The target was a phenol hydroxylase subunit from Emcibacteraceae, or possibly one domain of it: MMGDLPLDERDRLIGFEKTATIIGIRRNRFIEFEFTVGAPELTVELVMPLAAFREFCELNHVRTVTTKADVKKDYEQLIWREGRGRDTLLSR

The starting binder was a nanobody, numbered sequentially along its chain: EVQLAESGGGLVEPGGSLRLSCAASGRTVSDLAMGWGRQAPGKQRELVATIKADGTTKYVDSVKGRFTISRDNAKNTVYLQMNSLKPEDTAVYYCNALVLSGSLRVYLSWGQGTQVTVSS

Predicted complex (target, then binder):
Amino acid sequence: MMGDLPLDERDRLIGFEKTATIIGIRRNRFIEFEFTVGAPELTVELVMPLAAFREFCELNHVRTVTTKADVKKDYEQLIWREGRGRDTLLSR
Amino acid sequence: EVQLAESGGGLVEPGGSLRLSCAASGRTVSDLAMGWGRQAPGKQRELVATIKADGTTKYVDSVKGRFTISRDNAKNTVYLQMNSLKPEDTAVYYCNALVLSGSLRVYLSWGQGTQVTVSS
Repeated sequence: MMGDLPLDERDRLIGFEKTATIIGIRRNRFIEFEFTVGAPELTVELVMPLAAFREFCELNHVRTVTTKADVKKDYEQLIWREGRGRDTLLSR
Repeated sequence: EVQLAESGGGLVEPGGSLRLSCAASGRTVSDLAMGWGRQAPGKQRELVATIKADGTTKYVDSVKGRFTISRDNAKNTVYLQMNSLKPEDTAVYYCNALVLSGSLRVYLSWGQGTQVTVSS
């Protein structure tokens, strides 16, 4: 029997936590973010629509999502637009 | 699938230098974040240095000023120049690549490792 962490927890044994930092909103639709695995030194920049970003975070077990202060309003506006108003009608 | 092959390890006296190479095959790695990790006996593997596709580098504090990561995209290769080596740098050094699969999944791909031993 495994006497320690579950298999998905083992990815974090040497500091390989997975985090996302939102650094921009492109074309009012795409989330630009830094994805970090383990230490802050191992980072890749990715760009994807909000729905894909949510799926990405679930699939990769992203532990922490942060938003840079200068992007926070744009991100909140994107969340609002995609979740209500005219976009709410389209999401049906 | 990317394959990573490390070389350049060896036995060196304290204060000496070594240059590690990581040759990648199976795909180009110019668009990937690459790096080096190390694992000393009885310890967990730790990240040491990274280089982004745009050339940005980062290092853990214990090697800053002594180690330099670089890449040569024409050779599909990443290097670690290690200067002023200390006994505590003794470890197996592994190259890694942060790979986005065809889906939305990301993982680290690691090489087989090359031994670095610093002893008087």

All structures and binding outcomes were predictions from a computer model of the interface, not measurements.

For the Leu108Pro variant, predicted binding was about the same, and the starting design remained the incumbent. In the binder's CDR3, Leu108 had lain against target Phe16, Val37 and Leu42, whereas proline reached only Phe16. The binder shifted, and its Leu104 lost target Phe56 and Leu59. New contacts, including a salt bridge from binder Lys52 to target Glu45, may have compensated.

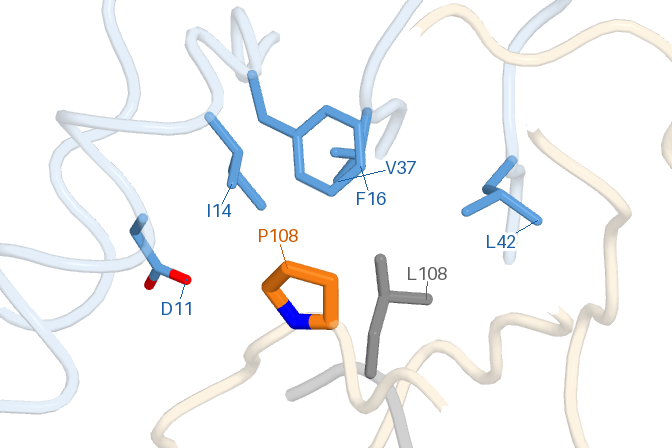
Leu108Pro is shown near target Phe16, Val37 and Leu42, with the old side chain gray, the new one orange and target residues blue. Each close-up shows one of several predicted models, with close polar atoms joined by dashes; some don't hold up in repeat predictions, and the text doesn't count them.

The variant combining Tyr59His in CDR2 and Val106Ala in CDR3 was predicted to enhance affinity and became the incumbent. Neither residue at position 59 made steady target contact. Alanine kept valine's packing against target Phe35 and Phe56 and its backbone hydrogen bond to Asn60, adding another to Lys18. The smaller side chain may have fitted more easily, but the two replacements were not tested separately.

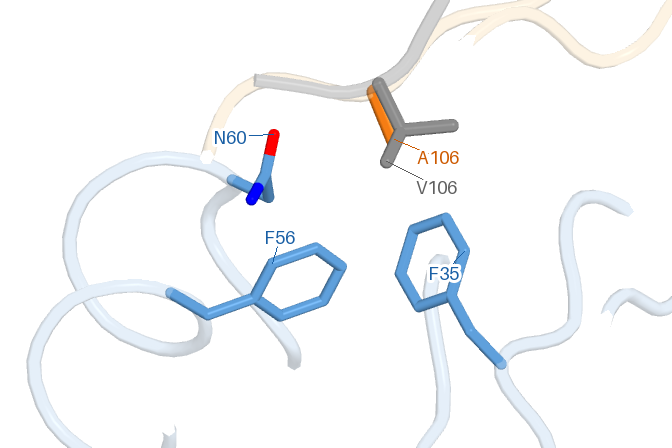
Val106Ala is shown with target Phe35, Phe56 and Asn60.

Against the incumbent, the CDR3 pair Leu98Ile and Leu108Tyr was predicted to bind more weakly. Leu98 had contacted target Phe35, Val37, Thr43 and Val44, while Leu108 had met target Phe16 and Val37 and formed a backbone hydrogen bond to Asp11. The variant could not be placed reliably, so either change in shape might have disturbed this largely nonpolar packing.

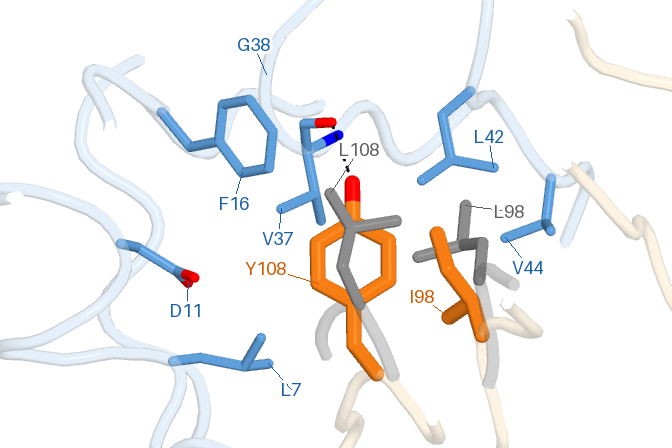
Leu98Ile and Leu108Tyr appear with target Asp11, Phe16, Val37 and Val44.

With Lys52Arg in CDR2, the modelled interface bound better, and the replacement was carried forward. Lysine had only grazed target Glu41. Arginine formed a salt bridge with target Glu34 and rested against Thr43, while binder Lys58 gained a salt bridge to target Glu41. Since charge was unchanged, arginine's longer reach and broader charged group probably mattered.

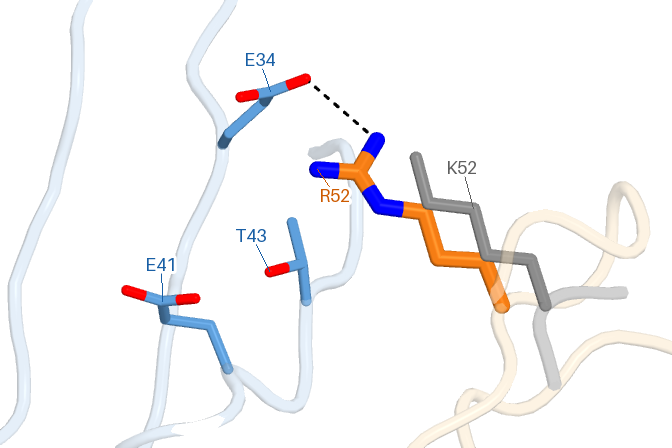
Lys52Arg is shown with target Glu34, Glu41 and Thr43.

The Arg52Lys and Leu104Phe variant was predicted to lower affinity and was discarded. In CDR3, Leu104 had nestled among target Met48, Ala52, Glu55, Phe56 and Leu59. Phenylalanine retained only Glu55 and the backbone hydrogen bond to Asn60. The binder moved, losing the salt bridges to target Glu34 and Glu41. Reversing the favorable arginine probably contributed, leaving the ring's own cost uncertain.

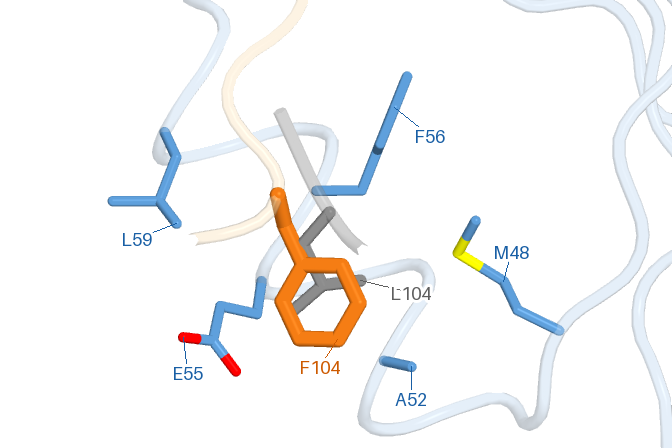
Leu104Phe appears with target Met48, Ala52, Glu55, Phe56 and Leu59.

Relative to the incumbent, Arg105Leu with Ala106His gave far weaker predicted binding. In CDR3, Arg105 had only brushed target Leu59 and Asn60, whereas Ala106 had sat against target Phe35 and Phe56. No dependable binding geometry emerged. Histidine may have been too bulky beside those rings, although its effect was not isolated.

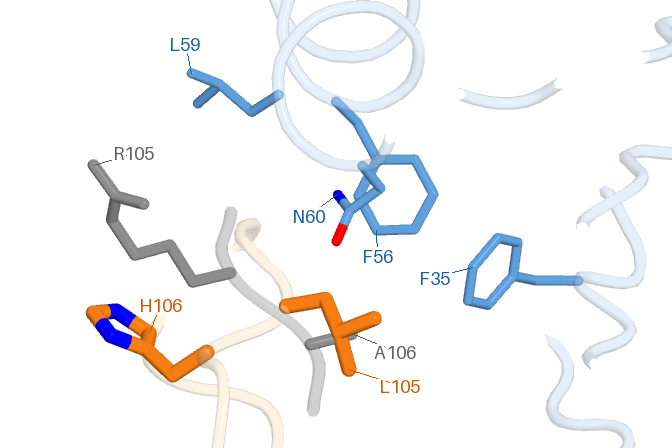
Arg105Leu and Ala106His are shown with target Phe35, Phe56, Leu59 and Asn60.

For the Gly35Arg and Arg105Glu variant, computed binding was far worse, and the binder's placement was uncertain. Gly35 in CDR1 had made marginal contact with target Leu42, as had Arg105 with target Leu59 and Asn60. Either a large charged group near the nonpolar Leu42 or the charge reversal in CDR3 could have been responsible.

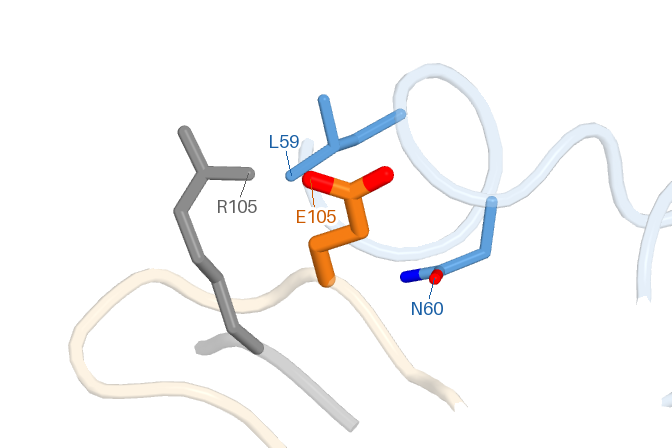
Arg105Glu appears beside target Leu59 and Asn60.

The CDR3 variant carrying Leu98Ile and Ser109Asp was predicted to be affinity-lowering. Isoleucine preserved leucine's contacts with target Phe35, Val37, Leu42, Thr43 and Val44, and aspartate grazed target Leu7 where serine had lacked a steady partner. Despite new backbone hydrogen bonds elsewhere, binder Lys58 lost its salt bridge, and binder Leu47 and Leu104 lost target Gly38 and Met48, respectively. These indirect losses may have explained the decline.

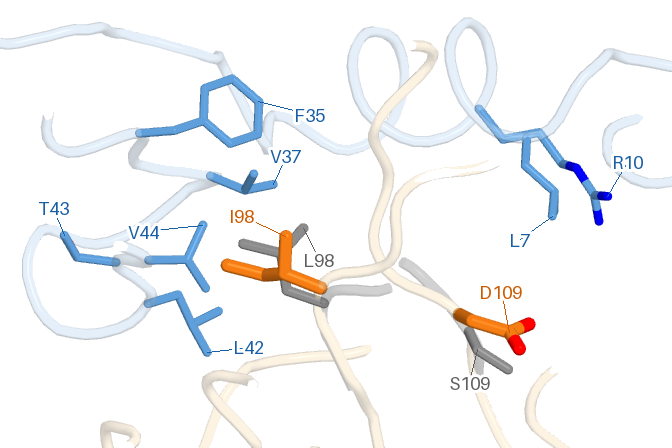
Leu98Ile and Ser109Asp are shown with target Leu7, Arg10, Phe35, Val37 and Leu42.

Compared with the incumbent, Leu98Trp was far weaker in predicted binding. Leucine had occupied the strand surface formed by target Phe35, Val37 and Leu42 through Val44. Tryptophan yielded no trustworthy arrangement, suggesting that its large ring did not fit despite being hydrophobic.

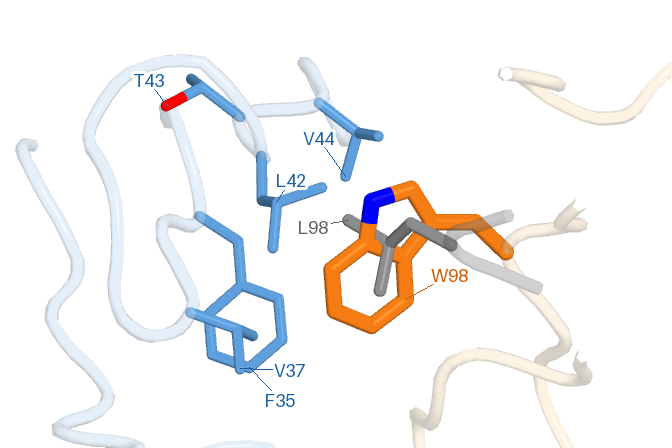
Leu98Trp appears with target Phe35, Val37, Leu42 and Val44.

With Leu98Ile alone, the modelled interface bound far worse. Leucine's packing against the target strands gave way to an unresolved placement. Isoleucine branches closer to the backbone and may have suited the site less well. It had kept those contacts alongside Ser109Asp, however, so a simple clash did not explain the size of the loss.

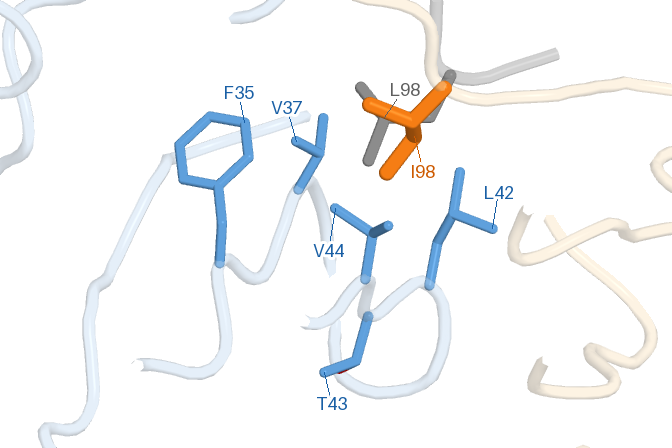
Leu98Ile is shown with target Phe35, Val37, Leu42 and Val44.

The variant pairing Met34Ile in CDR1 with Thr50Phe in CDR2 was predicted to lower affinity sharply. Met34 had scarcely reached target Leu42, but Thr50 had fitted against target Pro40, Glu41 and Leu42 and hydrogen-bonded to the Glu41 backbone. No reliable complex was obtained. Phenylalanine's bulk and lack of a hydroxyl offered one explanation, without excluding an effect of Met34Ile.

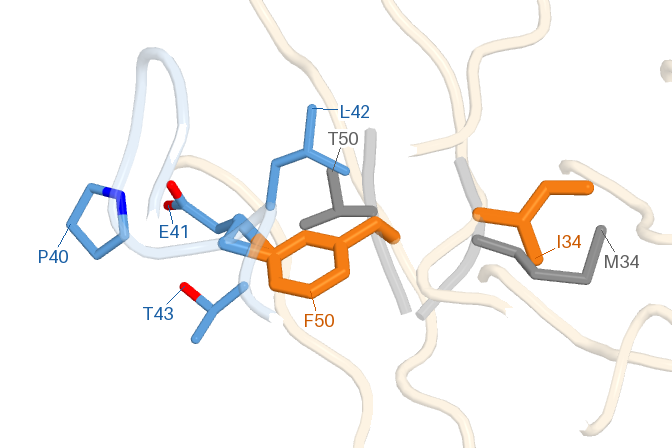
Met34Ile and Thr50Phe appear with target Pro40, Glu41, Leu42 and Thr43.

Against the incumbent, Thr50Val gave weaker predicted binding. Valine, similar in shape but with a methyl in place of the hydroxyl, retained only target Leu42. The hydrogen bond to the target backbone disappeared, as did the salt bridges from binder Arg52 and Lys58. The hydroxyl thus seemed to help align CDR2 with the target.

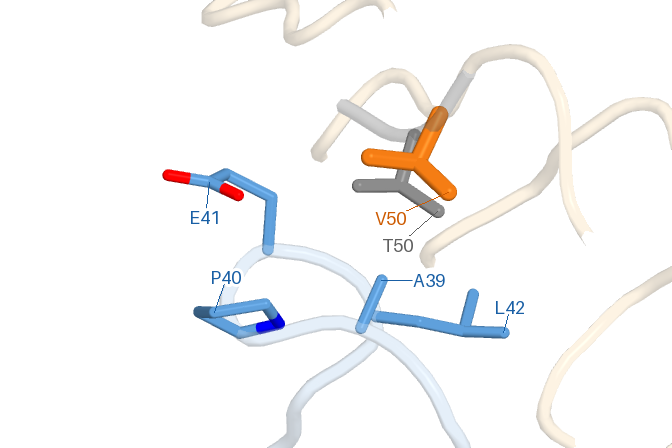
Thr50Val is shown with target Ala39, Pro40, Glu41 and Leu42.

For the Leu98Asp variant, predicted binding was far worse, with no well-defined docking position. Leucine had covered target Phe35, Val37, Leu42 and Val44. Burying a carboxylate there would probably have stripped it of water without supplying a charged partner.

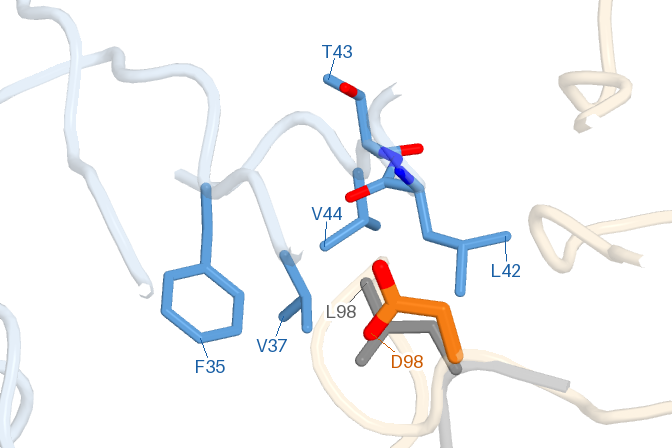
Leu98Asp is overlaid on the earlier design's pose, with target Phe35, Val37, Leu42 and Val44.

The Leu98Ile and Leu100Tyr variant was predicted to reduce affinity greatly and could not be positioned with confidence. In CDR3, Leu100 had lightly touched target Leu46 and Phe56, while Leu98 had engaged the strands. Because Leu98Ile alone had also caused a large decline, little could be inferred about the tyrosine.

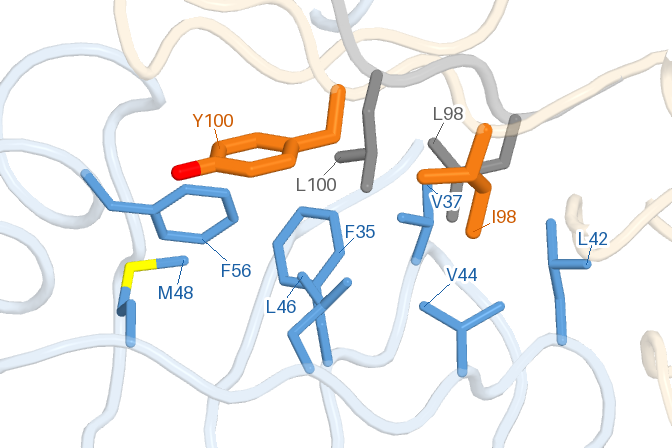
Leu98Ile and Leu100Tyr appear with target Phe35, Val37, Leu46 and Phe56.

Relative to the incumbent, Thr50His with Leu98Asn was computed to bind far more weakly. The new contacts could not be established. Histidine removed the hydroxyl that had bonded to target Glu41, and asparagine put a polar amide where leucine had met the nonpolar strands. Either change might have sufficed.

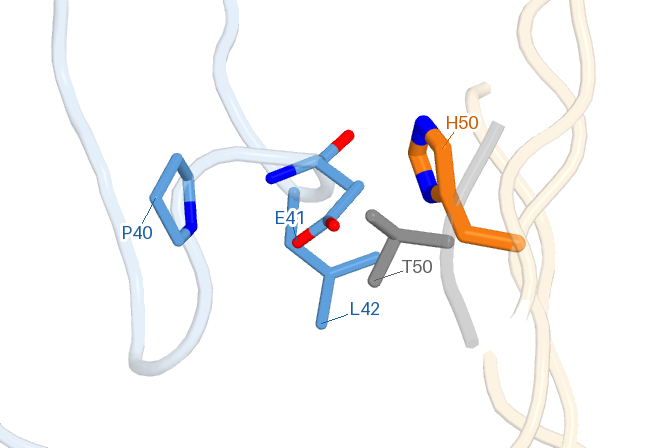
Thr50His is shown with target Pro40, Glu41 and Leu42.

With Gly35Leu in CDR1, the modelled interface bound far worse and had no reliable geometry. Glycine had only skimmed target Leu42. Together with the earlier variant containing Gly35Arg, this suggested that the position lacked room for a large side chain, whether charged or nonpolar.

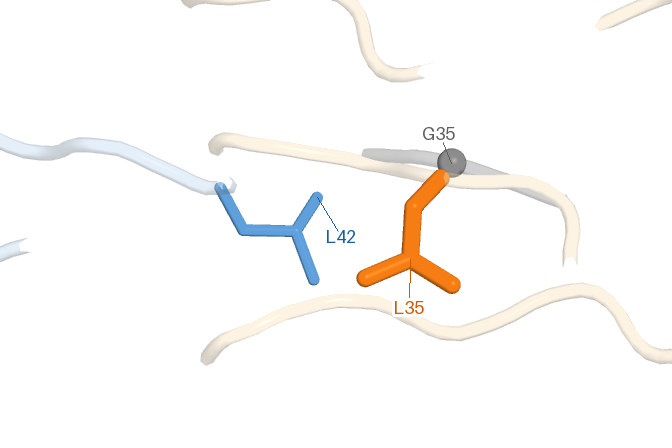
Gly35Leu is overlaid on the earlier design's pose, beside target Leu42.

The His59Tyr and Arg105Ile variant was predicted to enhance affinity greatly and became the incumbent. The restored Tyr59, like histidine, only brushed target Pro40. Ile105 kept arginine's faint contacts with target Leu59 and Asn60 and added one with Arg12, while binder Leu98 lost target Val44. These small changes did not explain the gain. Removing a positive charge near target Arg12 may have helped, but neither replacement was isolated.

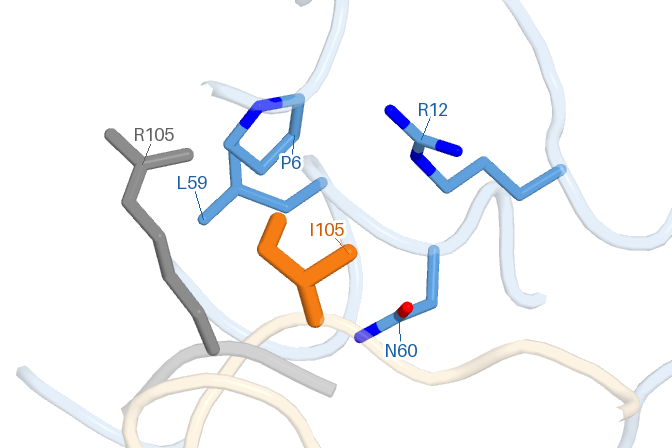
Arg105Ile appears with target Pro6, Arg12, Leu59 and Asn60.

This incumbent was the best design overall, differing from the start by Lys52Arg, Arg105Ile and Val106Ala. Its interface was modelled with confidence, and its predicted binding was far better than that of the starting nanobody.

Its sequence was: EVQLAESGGGLVEPGGSLRLSCAASGRTVSDLAMGWGRQAPGKQRELVATIRADGTTKYVDSVKGRFTISRDNAKNTVYLQMNSLKPEDTAVYYCNALVLSGSLIAYLSWGQGTQVTVSS

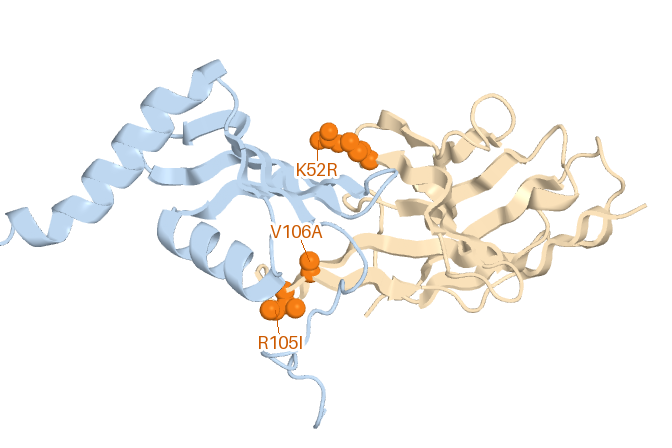
The final complex is shown with the target pale blue, the binder pale orange and side chains differing from the start as orange spheres.

Overall, the predictions favored a closely fitted, nonpolar CDR3. Binder position 98 called for leucine against target Phe35, Val37 and Leu42. Binder Leu104 covered target Met48 and the helical residues Glu55, Phe56 and Leu59, a small Ala106 met target Phe35, and both made backbone hydrogen bonds to target Asn60. Binder Leu108 and framework Leu47 covered target Phe16 and Leu42, although proline was tolerated at 108. Binder Ile105 was favored in combination with Tyr59.

In CDR2, the predictions favored specific polar contacts: the Thr50 hydroxyl for the backbone of target Glu41, and the positive Arg52 and Lys58 for target Glu34 and Glu41. They argued against isoleucine, tryptophan or aspartate at binder position 98, loss of the hydroxyl at 50, and bulk at 35. Aromatic side chains at binder positions 104 and 106 were also disfavored, though only on the evidence of paired replacements.